Q: The target is the alphaproteobacterial FAD assembly factor SdhE: MTNKEILKKQIIYRSTHRGTKEMDLLLGNFVKKNIGKFTDSELKDLENLLEIDDEILLKWFFGKNNKNLVPLSKISKMFKEFKS

The starting binder is a nanobody, numbered sequentially along its chain: EVQLLESGGGEVQPGGSLRLSCAASGFAISERPTSWYRQAPGKQREWVSTILRGGATLYAESVKGRFTISRDNAKNTLYLQMSSLRAEDTAVYYCATVMILYGGGYGNRPKYWGQGTLVTVKP

Here is the predicted structure of the unmutated complex.
């Protein structure tokens, strides 16, 4: 198993085992649907997104006035636009 | 064992500045996201700011532009530079970090907390 394949498996695990049911479903489904097409830099951006607390991510994801709460990246934009 | 120890609280006038410090032990401050929270009397604890492993910073809207989170990896210390302080910033300030989970992930909420340091902004 390559280092990239190991990283992707860790990312999938982390996105589905956060302990908040809402975020396990949202982020987990987003990651599983899209991770196969991500570049190395996009995987890094995804890792940064996964470091953020679920409370903060939920406020950002659903909040209207929280656009700058999470750093802008292709990955954060894709996740924000993901069908919820 | 993971320990966090805040310092630097005190009384200030509105518009004043303070710098809070959080000395970390039992882990390297750069290994996991670290955060500041605060709790005003009679209110629930609220998130203030986070610095991620890679150095990216996040702020609650109420403090953005006035507070700056930073860290010094050599001193293993997290900082919160507060400026343009207001009466509503009066609170006990806590630093906090997450548990590293088996499998290399992070908990979705802080597990380890300091004892807090009191910031009082006179009305």
């Amino acid at each position: 198993m390559t280092n990239k394949e190991i990283l992707k498996k860790q990312i999938i695990y982390r996105s589905t085992h956060r302990g908040t049911k809402e975020m396990d479903l949202l982020l987990g489904n987003f990651v599983k649907k899209n991770i196969g097409k991500f570049t190395d830099s996009e995987l890094k951006d995804l890792e940064n997104l996964l470091e953020i607390d679920d409370e903060i991510l939920l406020k950002w994801f659903f909040g209207k006035n929280n656009k700058n709460l999470v750093p802008l990246s292709k990955i954060s934009k894709m996740f924000k636009e993901f069908k919820s | 064992e993971v320990q966090l120890l805040e310092s630097g609280g005190g009384e200030v006038q509105p518009g004043g500045s303070l710098r809070l410090s959080c000395a970390a032990s039992g882990f390297a401050i750069s290994e996991r996201p670290t955060s500041w929270y605060r709790q005003a009397p009679g209110k629930q604890r609220e998130w203030v700011s986070t610095i991620l492993r890679g150095g990216a910073t996040l702020y609650a809207e109420s403090v953005k532009g006035r507070f700056t989170i930073s860290r010094d990896n050599a001193k293993n210390t997290l900082y919160l530079q507060m400026s343009s302080l207001r009466a509503e910033d009066t609170a006990v300030y806590y630093c906090a970090t997450v548990m590293i989970l088996y499998g290399g992930g992070y908990g979705n909420r802080p597990k380890y907390w300091g004892q807090g340091t009191l910031v009082t902004v006179k009305p």

How does it sit on the target?

A: All structures and binding effects here are computed predictions, not laboratory measurements. In the binder's CDR2, R53 forms a salt bridge and a backbone hydrogen bond with target E51, though it lies near the like-charged target R14. Binder L52 rests against target E51 and I52, and binder L58 against target I52, V70 and P71.

From the framework, Y37 hydrogen-bonds to target D53, W47 covers target I56 and L69, and K64 bonds to the backbone of target N68. In CDR3, N108 links target R18 and D54.

Q: The first step is G54S/Y102R. Binder G54 has no steady contact, and Y102 grazes target Y13. What happens?

A: Predicted affinity increases, making this the incumbent, the best design so far and the base for the next step. S54 brushes target N48, while R102 still only grazes Y13. These faint contacts explain little, and neither substitution can be credited alone.

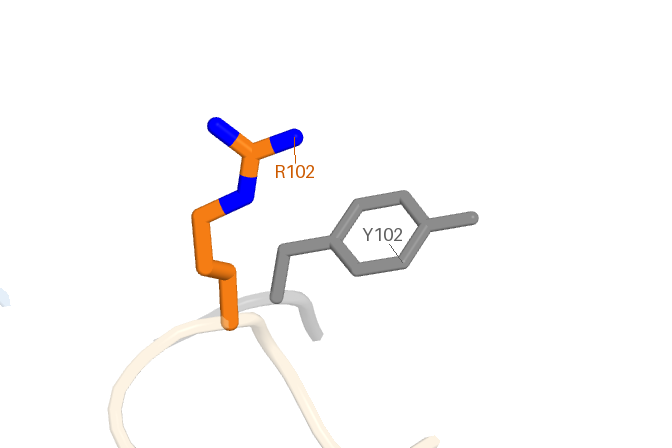
Y102R is shown with the old side chain gray and the new one orange; target residues, blue in close-ups, are too distant to appear here. In every panel, a dashed line is a polar contact in that particular model; a bond that most other predictions lack is treated as absent in the text.

Q: What about N108Y? The asparagine lies against target R18 and D54 and hydrogen-bonds to both.

A: Predicted affinity decreases, so N108 stays. Tyrosine still leans on R18 but loses those bonds and the D54 contact, although binder S54 gains a bond to target N48. The ring is probably too bulky to sit as asparagine does.

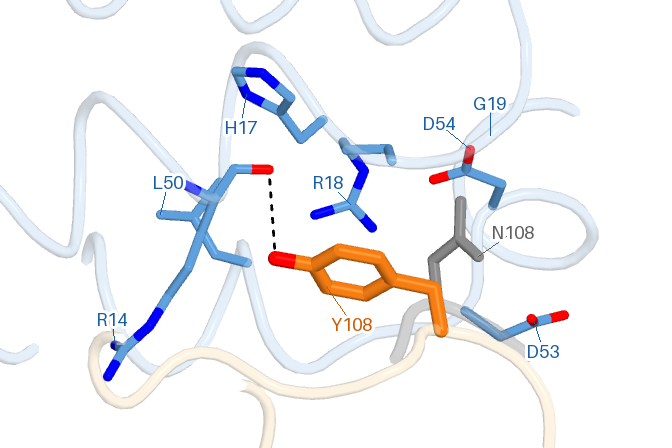
N108Y is shown among target residues including R18, G19, D53 and D54.

Q: Binder Y59 only skims target L69. What does Y59R do?

A: It leaves predicted affinity about level and is not kept. Arginine skims L69 too, suggesting a peripheral position. Binder L52 and S54 pick up contacts with target N48, while binder K64 loses its bond to target N68.

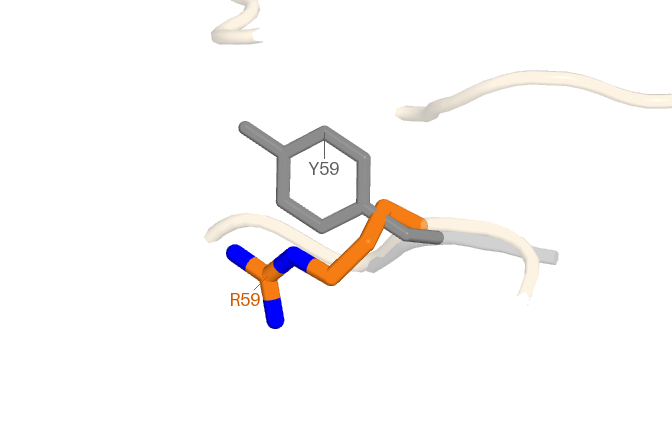
Y59R is shown with no target residue near enough to draw.

Q: R53Q/R102Y replaces the binder's salt-bridge partner for target E51 and the arginine grazing target Y13. How does it fare?

A: Predicted affinity decreases sharply, and the incumbent stands. No reliable binding arrangement emerges. Since Y102 was tolerated in the starting design, losing the charge pair with E51 is the likelier cause, though this step does not isolate it.

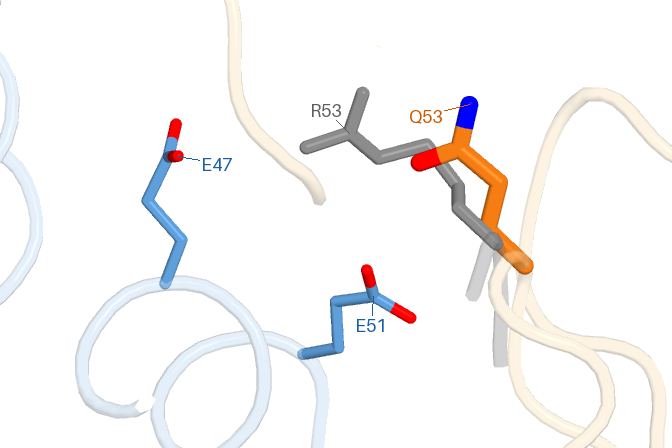
R53Q is shown beside target E47 and E51.

Q: And Y106M, where the binder's ring rests on target E51?

A: There is little change in predicted affinity, and Y106 remains. Methionine hardly reaches E51. The bond from binder Y37 to target D53 and the packing of binder N108 against target D54 disappear, while binder L52 gains target N48. The ring appears dispensable.

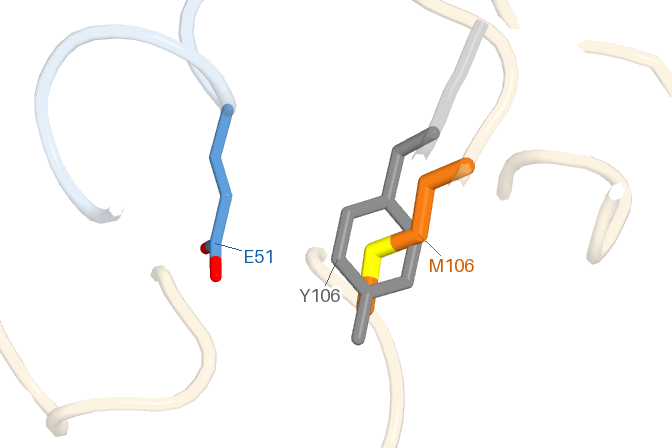
Y106M is shown next to target E51.

Q: Binder P110 makes marginal contact with target D53. What follows from P110H?

A: Predicted affinity increases, and H110 joins the incumbent. Histidine has no steady target contact, but its neighbor K111 now forms a salt bridge with D53. Removing proline's backbone constraint may let the loop bring that lysine to the acid.

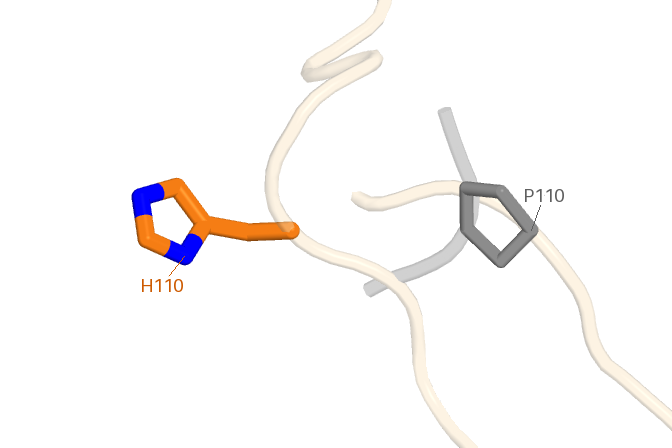
P110H is shown with the old binder laid onto the new pose and no target residue close enough to draw.

Q: P33N changes a CDR1 proline that lightly touches target E51. What is the result?

A: A large decrease in predicted affinity, so P33 stays. The binder can no longer be placed with confidence. So light a contact does not explain this; proline may hold the local backbone in a useful shape.

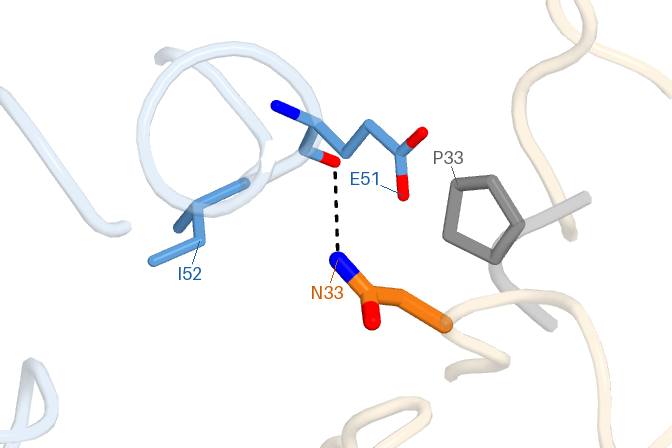
P33N is shown with target E51 and I52.

Q: Binder L58 sits against target I52. How about L58R?

A: Predicted affinity decreases steeply, and the substitution is dropped. There is no dependable pose to inspect, but a charged side chain plausibly suits this hydrophobic patch poorly.

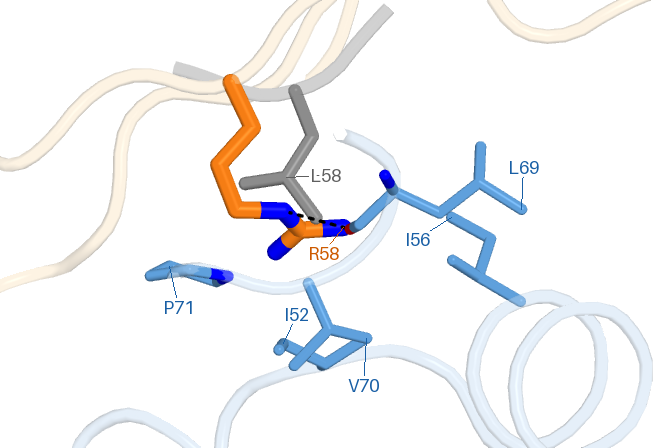
L58R is shown with target I52, I56, L69, V70 and P71.

Q: What does G103W do? That binder glycine just brushes target Q10 and Y13.

A: Predicted affinity is essentially unchanged, and G103 is retained. Tryptophan does settle against Y13, but extra contact there apparently adds little.

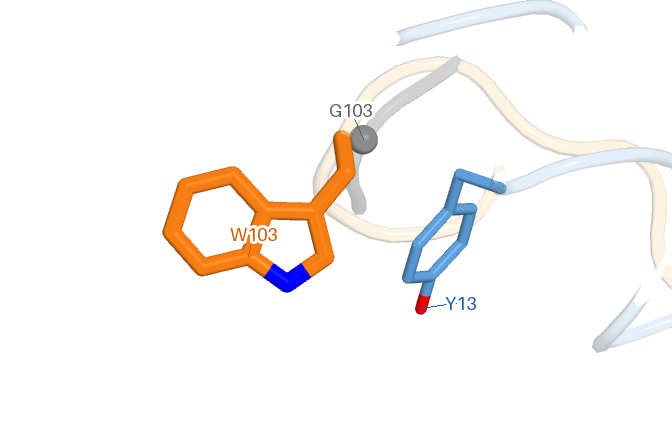
G103W is shown beside target Y13.

Q: Binder L52 nestles against target E51 and I52. What comes of L52H?

A: The incumbent holds, as predicted affinity decreases greatly. No trustworthy pose is found. A polar, rigid ring is probably a poor replacement for leucine's hydrophobic fit against I52.

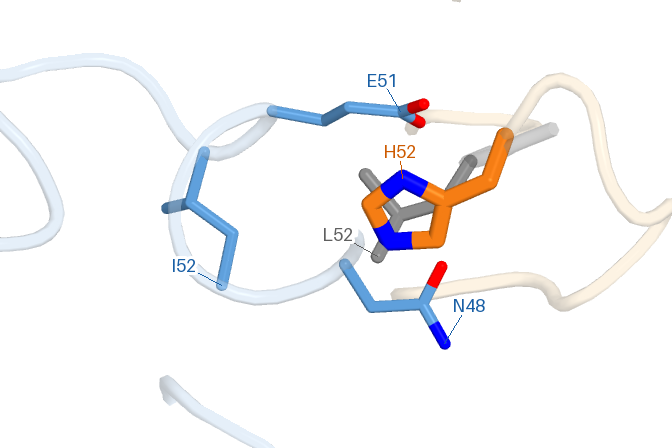
L52H is shown with target N48, E51 and I52.

Q: And A56I, at a binder alanine that scarcely reaches target P71?

A: Predicted affinity increases, and the substitution is carried forward. The binder's new I56 lies against target N48. The larger, branched side chain seems to fill space that alanine leaves open.

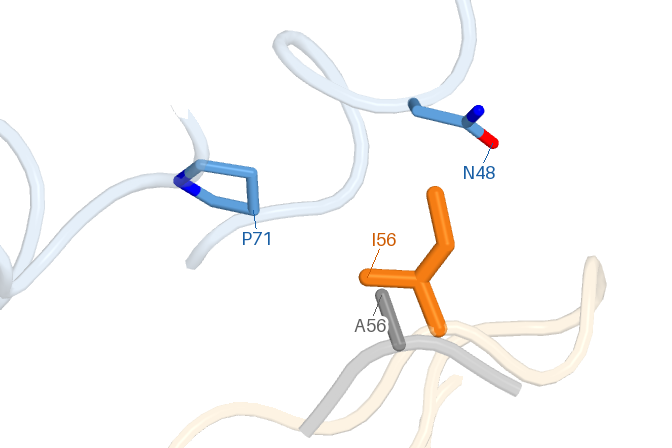
Binder substitution A56I is shown with target N48 and P71.

Q: In this incumbent, N108 touches and hydrogen-bonds to target D54. What happens with N108G?

A: Predicted affinity holds roughly steady, so the incumbent is unchanged. Glycine instead makes a backbone-to-backbone hydrogen bond with target R18, which may offset the lost D54 contacts.

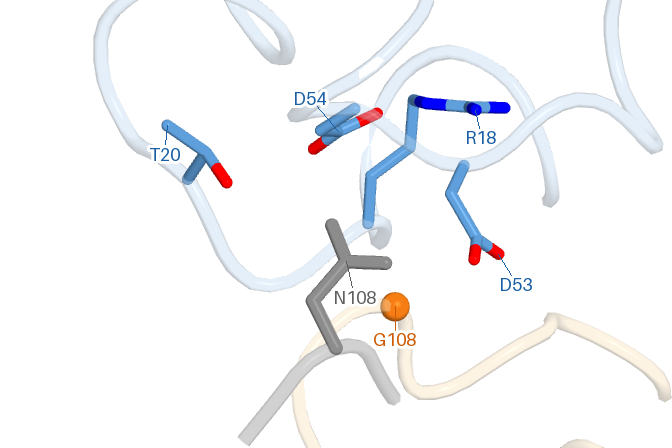
N108G is shown with target R18, T20, D53 and D54.

Q: Binder H110 has no lasting target contact. What about the reversal, H110P?

A: Predicted affinity decreases, and histidine stays. Proline again grazes target D53, and the salt bridge from binder K111 to D53 vanishes, although binder N108 regains its contacts with target R18. This supports the inference that position 110 acts through its neighbor.

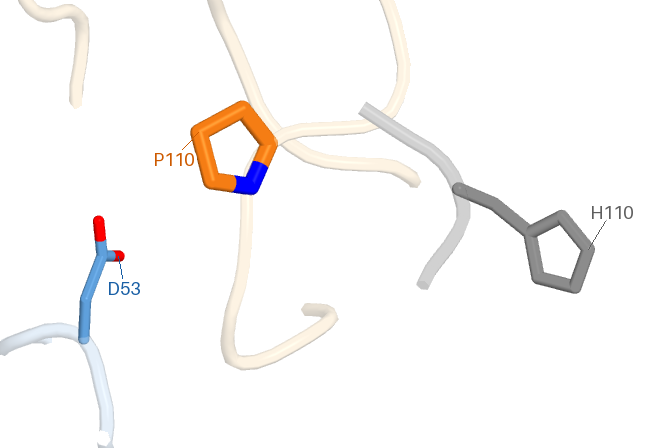
H110P is shown near target D53, with the old binder laid onto the new pose.

Q: A28P/N108G changes a CDR1 alanine with no steady contact and the asparagine bonded to target D54. How does the pair do?

A: Predicted affinity stays about the same, and neither substitution is kept. P28 makes no steady contact, G108 again bonds to the backbone of target R18, and binder L52 loses its packing against target I52. Both changes seem tolerated.

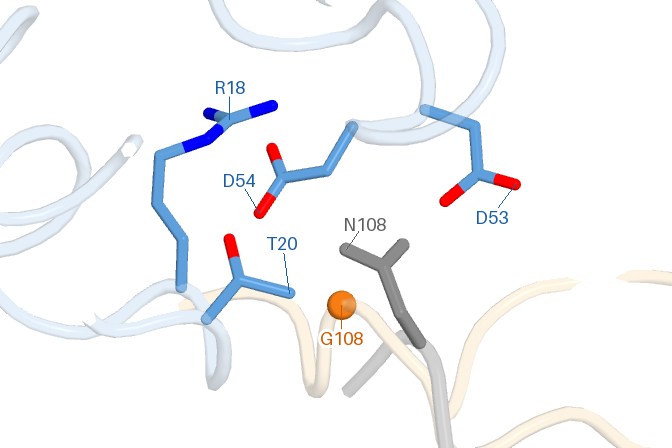
The N108G substitution of this pair is shown with target R18, T20, D53 and D54.

Q: What if that same asparagine, touching and bonded to target D54, becomes serine in N108S?

A: No appreciable change in predicted affinity results, so N108 remains. Serine preserves both contacts with D54. With glycine and serine tolerated but tyrosine unfavorable on an earlier incumbent, modest size probably matters more here than any one side-chain bond.

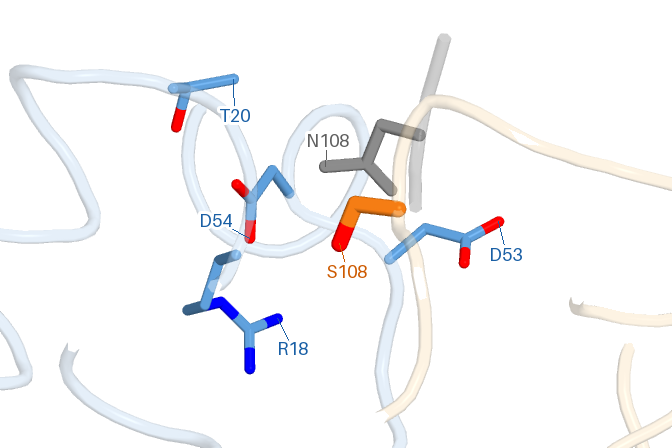
N108S is shown with target R18, T20, D53 and D54.

Q: Binder G107 makes glancing contact with target R18. What does G107W bring?

A: An increase in predicted affinity, and a new incumbent. Tryptophan spreads across target H17, R18 and G19. Binder N108 gains a bond to the backbone of target D54 and binder R109 meets target G19, while binder G104 loses a backbone bond to target R14. The broad ring likely helps by covering loop surface that glycine cannot.

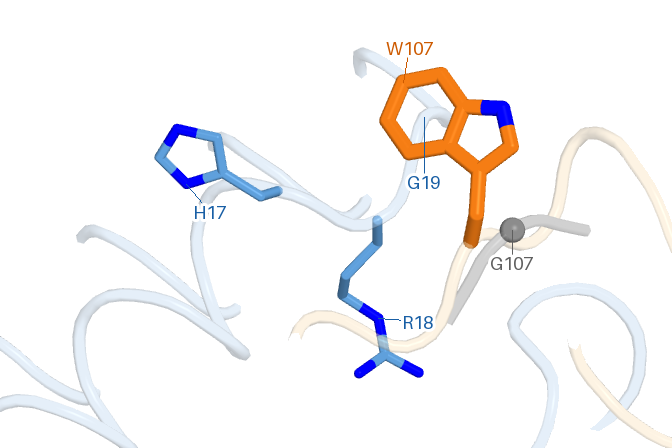
G107W is shown with target H17, R18 and G19.

Q: Which design is best overall?

A: The one carrying G54S/A56I/Y102R/G107W/P110H. Its predicted affinity increases greatly over the start, and its modelled interface is confident. Its sequence is: EVQLLESGGGEVQPGGSLRLSCAASGFAISERPTSWYRQAPGKQREWVSTILRSGITLYAESVKGRFTISRDNAKNTLYLQMSSLRAEDTAVYYCATVMILRGGGYWNRHKYWGQGTLVTVKP

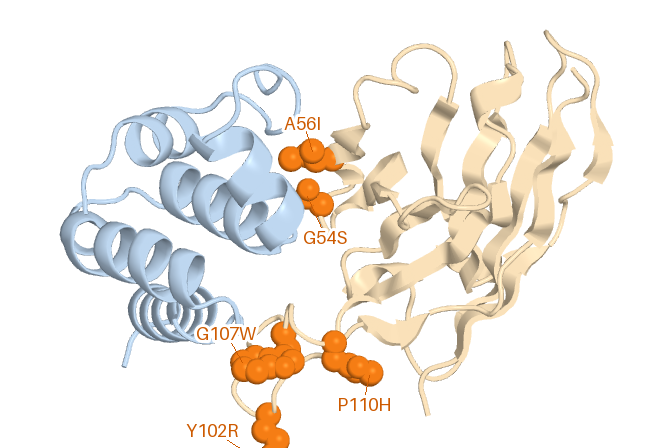
The final complex is shown with the target pale blue, the binder pale orange and the side chains that differ from the start as orange spheres.

Q: So what does this target want from a binder?

A: The predictions favor positive side chains facing its acids: binder R53 at target E47 and E51, and binder K111 at target D53, with histidine preferred over proline at binder position 110. They favor hydrophobic residues, binder L52 and L58, around target I52, and retention of binder P33. Framework Y37 and W47 keep their starting contacts, though no step tests them.

Added bulk is favored selectively: isoleucine at binder 56 against target N48, and tryptophan at binder 107 over the target's H17 to G19 loop. The same ring at binder 103 brings no predicted gain. Binder 108 does best with a small residue such as asparagine, serine or glycine.

The predictions argue against a large ring at binder 108, polar or charged replacements for the two leucines, asparagine at binder 33 and, probably, removing the charge of binder R53.